# Mutating a helical minibinder against a DUF1573 protein

A lysine stands out from a proline-rich loop of the target, a DUF1573 domain-containing protein from Muribaculaceae. Its side chain offers a partner both a positive charge and a long hydrocarbon stem. All structures and binding outcomes here are computed predictions, not measurements.

Target sequence: MKRFQVFIAAFAVCAVQTFAAQPLAAPLSPNHNFGNIAEKGGRVSCEFKVVNTGDKPLVFISATAACGCTKPKVPKQPVAPGDTAVVVVSYDPYGRPGEFNKTVTVKTNAKPSKLKLRITGTVIPGK

Starting binder, 63 residues: SYYYDYFGAFYEAFFDAFSLEDLEDLLRRIREEADSDDPEYRRALYRVVMRAYRRRLRRRRAA

In silico complex, binder last:
Amino acid sequence: MKRFQVFIAAFAVCAVQTFAAQPLAAPLSPNHNFGNIAEKGGRVSCEFKVVNTGDKPLVFISATAACGCTKPKVPKQPVAPGDTAVVVVSYDPYGRPGEFNKTVTVKTNAKPSKLKLRITGTVIPGK
Amino acid sequence: SYYYDYFGAFYEAFFDAFSLEDLEDLLRRIREEADSDDPEYRRALYRVVMRAYRRRLRRRRAA
């Protein structure tokens, strides 16, 4: 009985660690590099996984970018504690040859309220 | 895009986790997004949070 209770306590600690410290296989970097993309290849997109590591619901309020070439899409529902949301960012390379480095500002109810996401890459002219 | 139809009681339950102070801060932050990229979403979000806030105030007064 006592040894079984000790094993339950040790198992509970490990279980809490796996839920609270959820390792995501891909690093959820605030940066995404598209590499080389074709100028006439159409919009490209990427996903930014955002984990709610707090103890209250995470609410996405808005997302902005300085250029119409960059379009963010945020979830339109709250994200429960421990859950992962996806922010999609797309980029239109047409007419924009060369390197790019674009920032998206996502506003939430978190502190700090602003989350900055960045996309980079190189638009290959022609074709 | 009738976000208020999809925010219903499902979202109100999420806001039960917030204090009144948290709800007031959230309402303020939503109002500050006057140039939102999605004004319909902003209005729907505000309405749902405000409804949860008012419901919480009524419960406090009744207690």

That lysine is target K76, and it starts out paired with binder D38 and in contact with binder Y41. The binder's helix 1 lies along target P57, V59, Q77 and P78, while helix 2 covers target I61. Each mutant is built on the running best, initially the starting binder, and mutations always refer to the binder.

## 1. R29K/D38N

With R29K/D38N, the predicted affinity for the target falls. In helix 2, R29 rests against target I61 and N109 and hydrogen bonds to the backbone of T108 and A110, whereas K29 only grazes that patch. In the loop before helix 3, neutral N38 gives up the salt bridge to target K76. Either loss could be responsible, and neither mutation is kept.

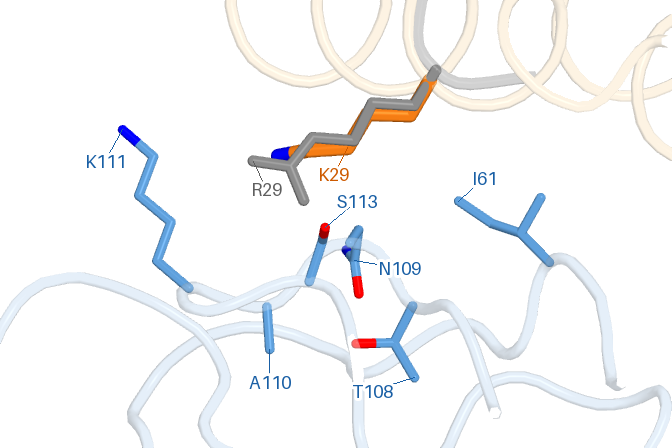
R29K near target I61 and T108 to K111, with the old side chain gray, the new one orange and target residues blue. Throughout, dashed lines are the polar contacts of just the one model drawn; the text goes by what most predictions agree on, which may be fewer bonds.

## 2. Y11F

If we introduce Y11F, the model predicts much looser binding. Y11 in helix 1 lies against target Q77 and P78, while F11 meets P57 and P78 and the binder adopts a different pose. Only a hydroxyl is removed, so that polar tip may help set the ring's position. Y11 stays.

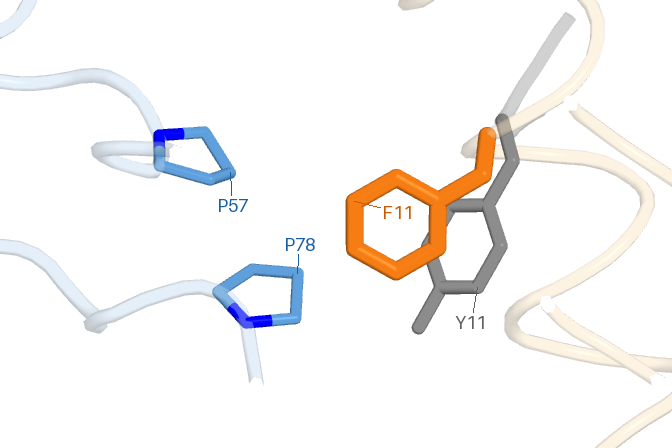
Y11F beside target P57 and P78, with the old binder laid onto the new pose.

## 3. Y41Q

In comparison to the running best, the binder carrying Y41Q shows a large predicted loss of affinity. From helix 3, Y41 touches target I61 and K76 and hydrogen bonds to the F60 backbone. Q41 still reaches K76 but bonds to the P75 backbone and leaves I61. Binder D38 also loses its salt bridge. A flexible amide seems a poor substitute for a broad ring, and Y41 stays.

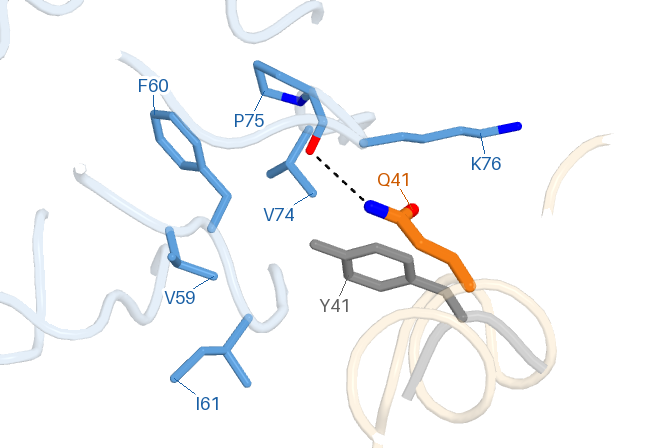
Y41Q among target F60, I61, P75 and K76.

## 4. E33S/D37F

For this binder, E33S/D37F is predicted to hinder binding severely. Both positions lie in the loop after helix 2. E33 touches target I61, hydrogen bonds to S62 and forms a salt bridge with K107, while D37 only brushes A63. The mutant cannot be placed reliably on the target, so its contacts are unknown. Serine lacks glutamate's reach and charge, but the bulky phenylalanine could also be at fault. Both are dropped.

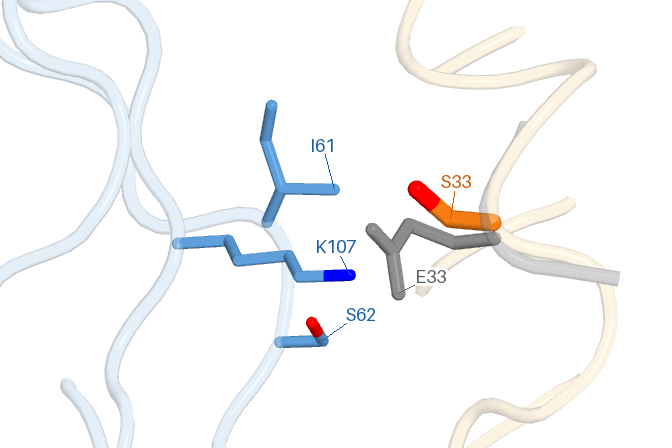
E33S near target I61, S62 and K107, with the mutant laid onto the earlier pose.

## 5. F14A/D22E

With F14A/D22E, the computed affinity stays about where it was. Alanine at position 14 in helix 1 still touches target P57 and P78, as the phenylalanine does. In helix 2, E22 preserves the salt bridge to target K56 and also lies against that lysine. The retained contacts may explain the tolerance. The running best is unchanged.

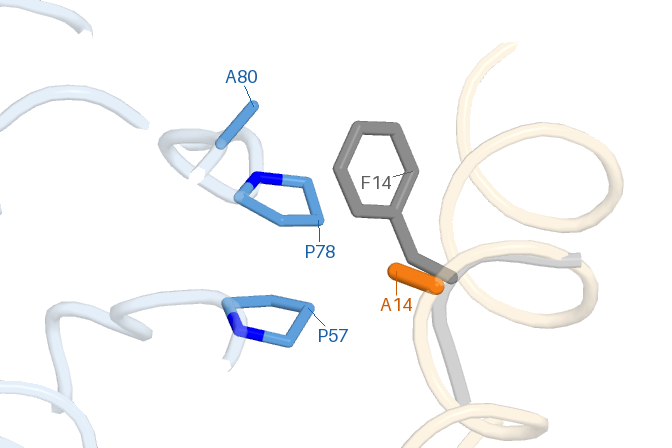
F14A beside target P57, P78 and A80.

## 6. Y41I

Introducing Y41I gives much looser predicted binding. No dependable pose emerges, so nothing can be said about what replaces the tyrosine's contacts with target F60, I61 and K76. Isoleucine is hydrophobic but short and branched near the backbone, which suggests that position 41 needs a particular shape as well. Y41 stays.

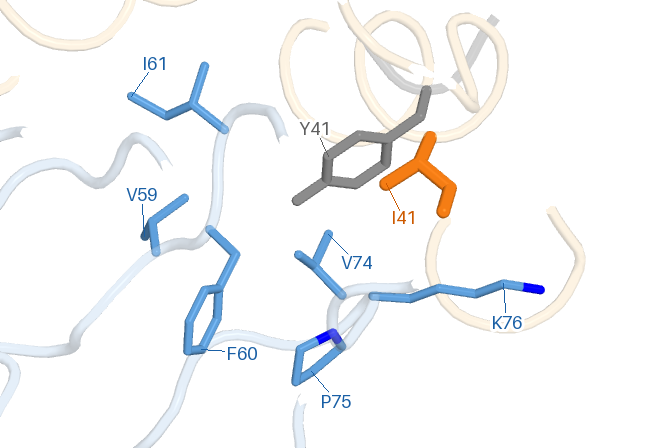
Y41I among target F60, I61, P75 and K76.

## 7. F18Y

Compared with the running best, the binder carrying F18Y shows a loss of predicted affinity. In the loop after helix 1, either ring lies against target K56 and P57, and tyrosine adds hydrogen bonds to the P57 backbone and to N109. The contacts alone do not explain the loss. Perhaps taking the hydroxyl out of water costs more than those bonds return. F18 stays.

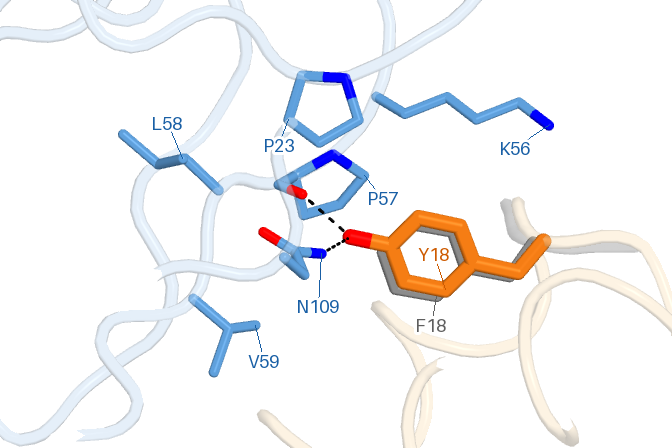
F18Y near target K56, P57 and N109.

## 8. D37S

For this binder, D37S is roughly binding-neutral in the model. Where the loop aspartate only skims target A63, serine hydrogen bonds to its backbone. Binder F10 also comes into contact with target Q77. These additions bring no clear benefit, so the mutation is not carried forward.

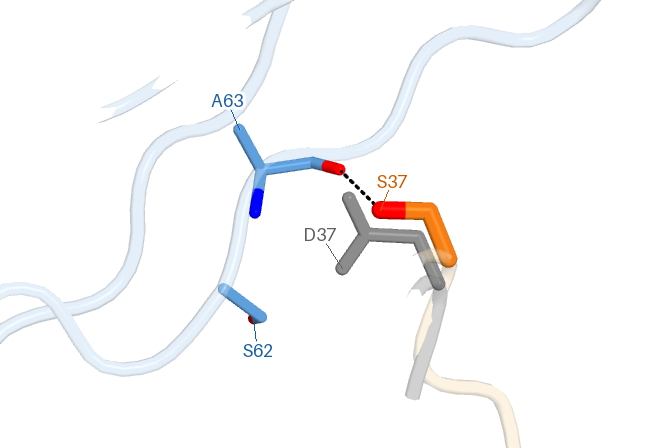
D37S beside target S62 and A63.

## 9. F7I

With F7I, the predicted affinity rises. Both the old and new side chains in helix 1 make only glancing contact with target K76, so the local contacts do not explain the gain. Elsewhere, binder F10 settles against target Q77, binder D22 lies against target K56, and the backbone of binder D37 hydrogen bonds to that of target A63. The smaller side chain may let the binder seat better. This mutant becomes the running best.

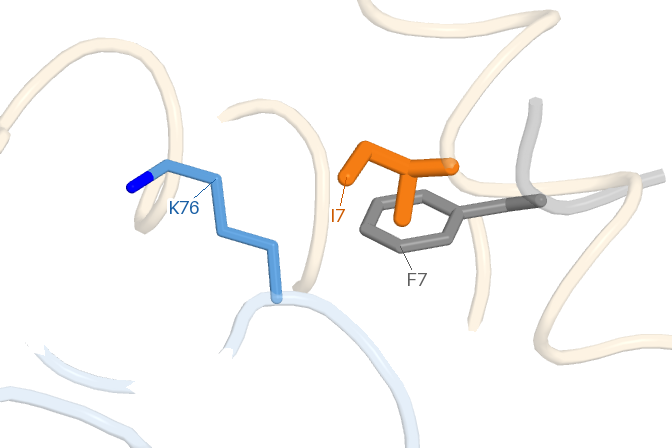
F7I beside target K76.

## 10. F14A/R29K

If we introduce F14A/R29K, predicted binding holds about steady. A14 keeps target P57 and P78 but loses A80. K29 leaves target I61, lies against K107 and S113, and forms backbone-mediated hydrogen bonds with K107 and N109. Binder E32 gains a salt bridge to target K107.

Lysine thus seems tolerable at position 29 in this setting. That casts suspicion on D38N in mutant 1, although it is never tested alone. The running best is unchanged.

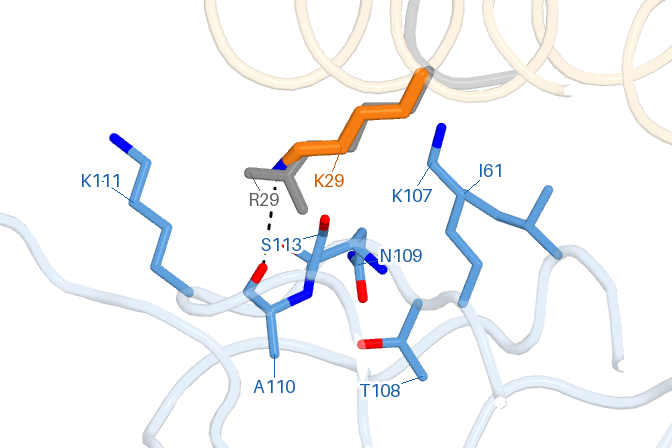
R29K near target I61, K107, N109 and S113.

## 11. Y11F

Against the running best, which now includes I7, the binder carrying Y11F shows a large predicted loss of affinity. Y11 spans target V59, Q77 and P78, but F11 keeps only P78. Farther off, the backbone bond between binder D37 and target A63 disappears. The same result in both backgrounds strengthens the case for the hydroxyl, and Y11 stays.

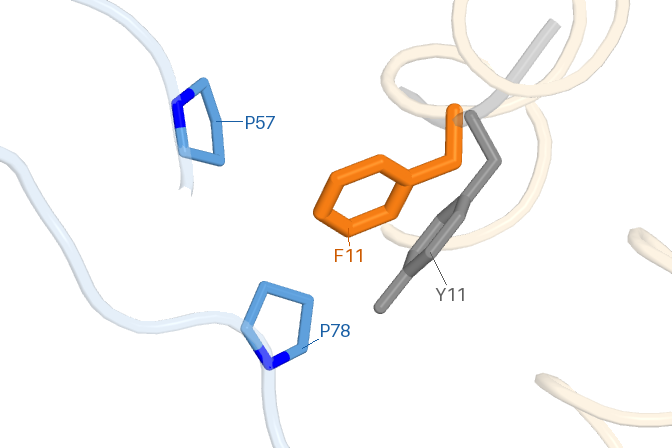
Y11F near target P57 and P78, with the old binder laid onto the new pose.

## 12. D22W

For this binder, D22W hinders predicted binding. The helix 2 aspartate pairs with target K56, whereas tryptophan turns to target Q22, P23 and K111. Helix 1 gains some contacts but loses those from binder F10, F14 and A17 to target Q77, A80 and P57, respectively. Since glutamate is tolerated in mutant 5, an acid facing K56 seems more useful than a large ring. D22 stays.

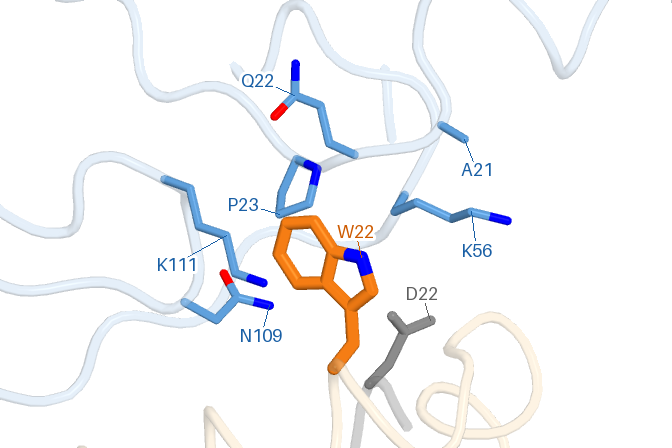
D22W among target Q22, P23, K56 and K111.

## 13. F10R/R60E

With F10R/R60E, the modelled affinity falls. F10 in helix 1 rests on target Q77, but R10 finds no lasting partner, and binder Y11 slips off target V59. Position 60, late in helix 3, has no persistent target contact with either side chain. Lost packing at position 10 is the more direct explanation, though the charge reversal at 60 may contribute. Both are dropped.

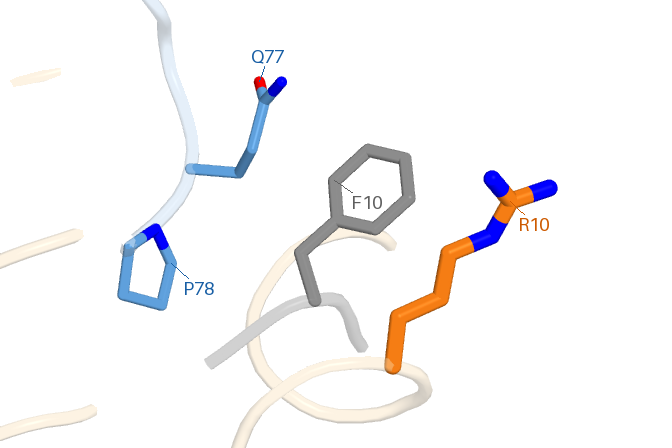
F10R near target Q77 and P78.

## 14. F10T/Y11Q

If we introduce F10T/Y11Q, we see looser predicted binding. T10 no longer holds target Q77, while Q11 leaves V59 and only brushes Q77 and P78. Binder D37 also loses its hydrogen bonds to target A63. Smaller polar side chains probably cover this loop less well than the rings, but their separate effects are unknown. Neither is kept.

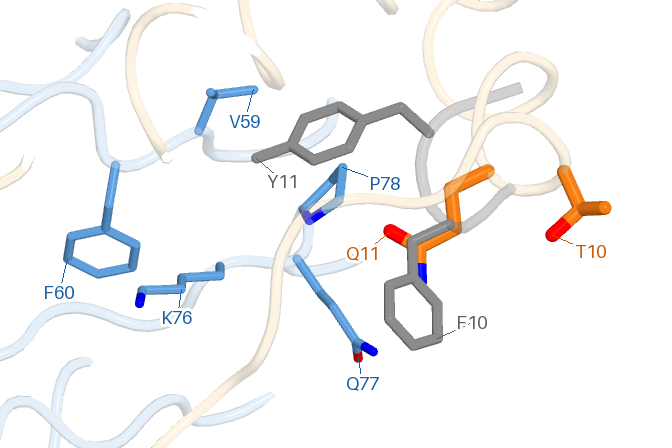
F10T/Y11Q near target V59, K76, Q77 and P78.

## 15. Y41L

In comparison to the running best, the binder carrying Y41L shows a large loss of computed affinity. Leucine still touches target K76 but cannot make tyrosine's hydrogen bond to the F60 backbone. The salt bridge from binder D38 to target K76 also disappears, as it does with glutamine. The ring may help hold the lysine in place for that pairing. Y41 stays.

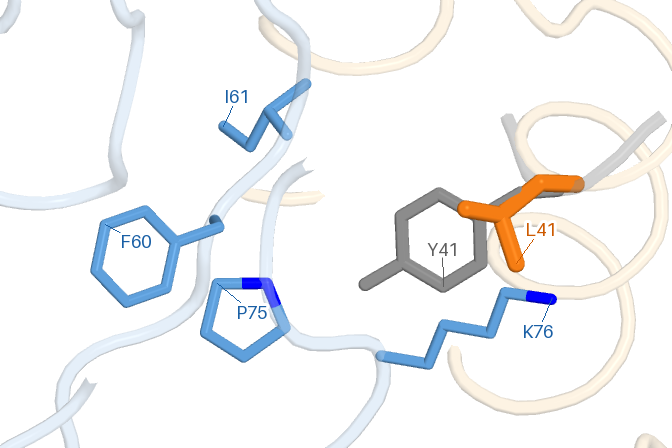
Y41L among target F60, I61, P75 and K76.

## 16. A17Q/Y41F

For this binder, A17Q/Y41F is predicted to help binding. Q17 in helix 1 touches target P57, as alanine does. F41 remains against target K76 without the hydrogen bond to F60. Binder Y11 gains a hydrogen bond to the target K76 backbone, while binder D37 loses its backbone-to-backbone bond with target A63.

Neither mutation can be credited alone. Still, set beside glutamine, isoleucine and leucine, phenylalanine suggests that position 41 depends on the aromatic ring more than the hydroxyl. Both mutations join the running best.

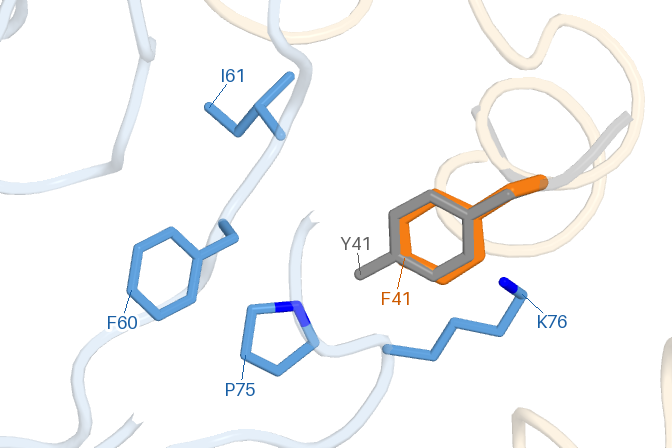
Y41F among target F60, I61, P75 and K76.

## 17. F10L

With F10L, the predicted affinity rises. Phenylalanine touches target Q77, while leucine reaches both Q77 and K76. A flexible hydrophobic side chain may fit along their stems better than a rigid ring, while supplying the packing that arginine and threonine lack. The mutation is kept.

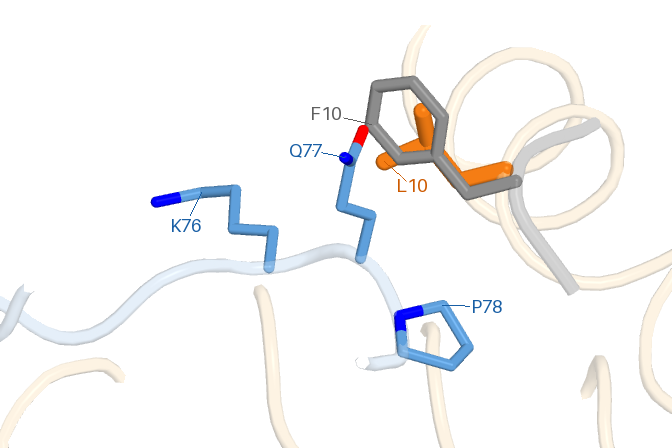
F10L beside target K76, Q77 and P78.

## What this target wants

The best design overall is mutant 17, which carries F7I/F10L/A17Q/Y41F. It is predicted to bind far better than the starting binder, with a confidently modelled interface.

Final binder: SYYYDYIGALYEAFFDQFSLEDLEDLLRRIREEADSDDPEFRRALYRVVMRAYRRRLRRRRAA

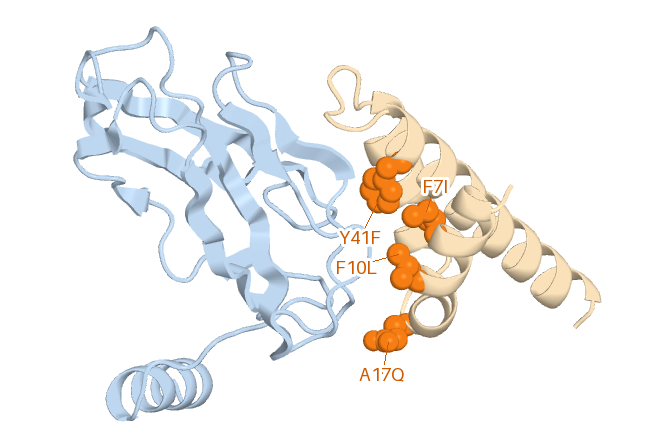
The final complex, with the target pale blue, the binder pale orange and side chains that differ from the start as orange spheres.

The predictions favor surrounding target K76 with hydrophobic side chains and offering its charge an acid. Binder Y3, I7, L10, Y11 and F41 lie against it, and D38 makes the salt bridge. Position 41 prefers an aromatic ring, and position 11 prefers tyrosine, which ends up hydrogen bonded to the K76 backbone. At positions 7 and 10, isoleucine and leucine outperform phenylalanine.

Binder F14, Q17 and F18 cover target P57, while binder L26, R29 and I30 cover target I61. Alanine at 14 and lysine at 29 appear tolerable in some combinations. Acids at binder positions 22 and 33 meet target K56 and K107, though the evidence for E33, like that for D38, comes only from a double mutant.

The predictions argue against glutamine, isoleucine or leucine at 41, phenylalanine at 11, tryptophan at 22 and, less certainly, polar residues at 10. They also caution against adding hydrogen bonds for their own sake: those from S37 bring no clear predicted gain, and those from Y18 come with a predicted loss.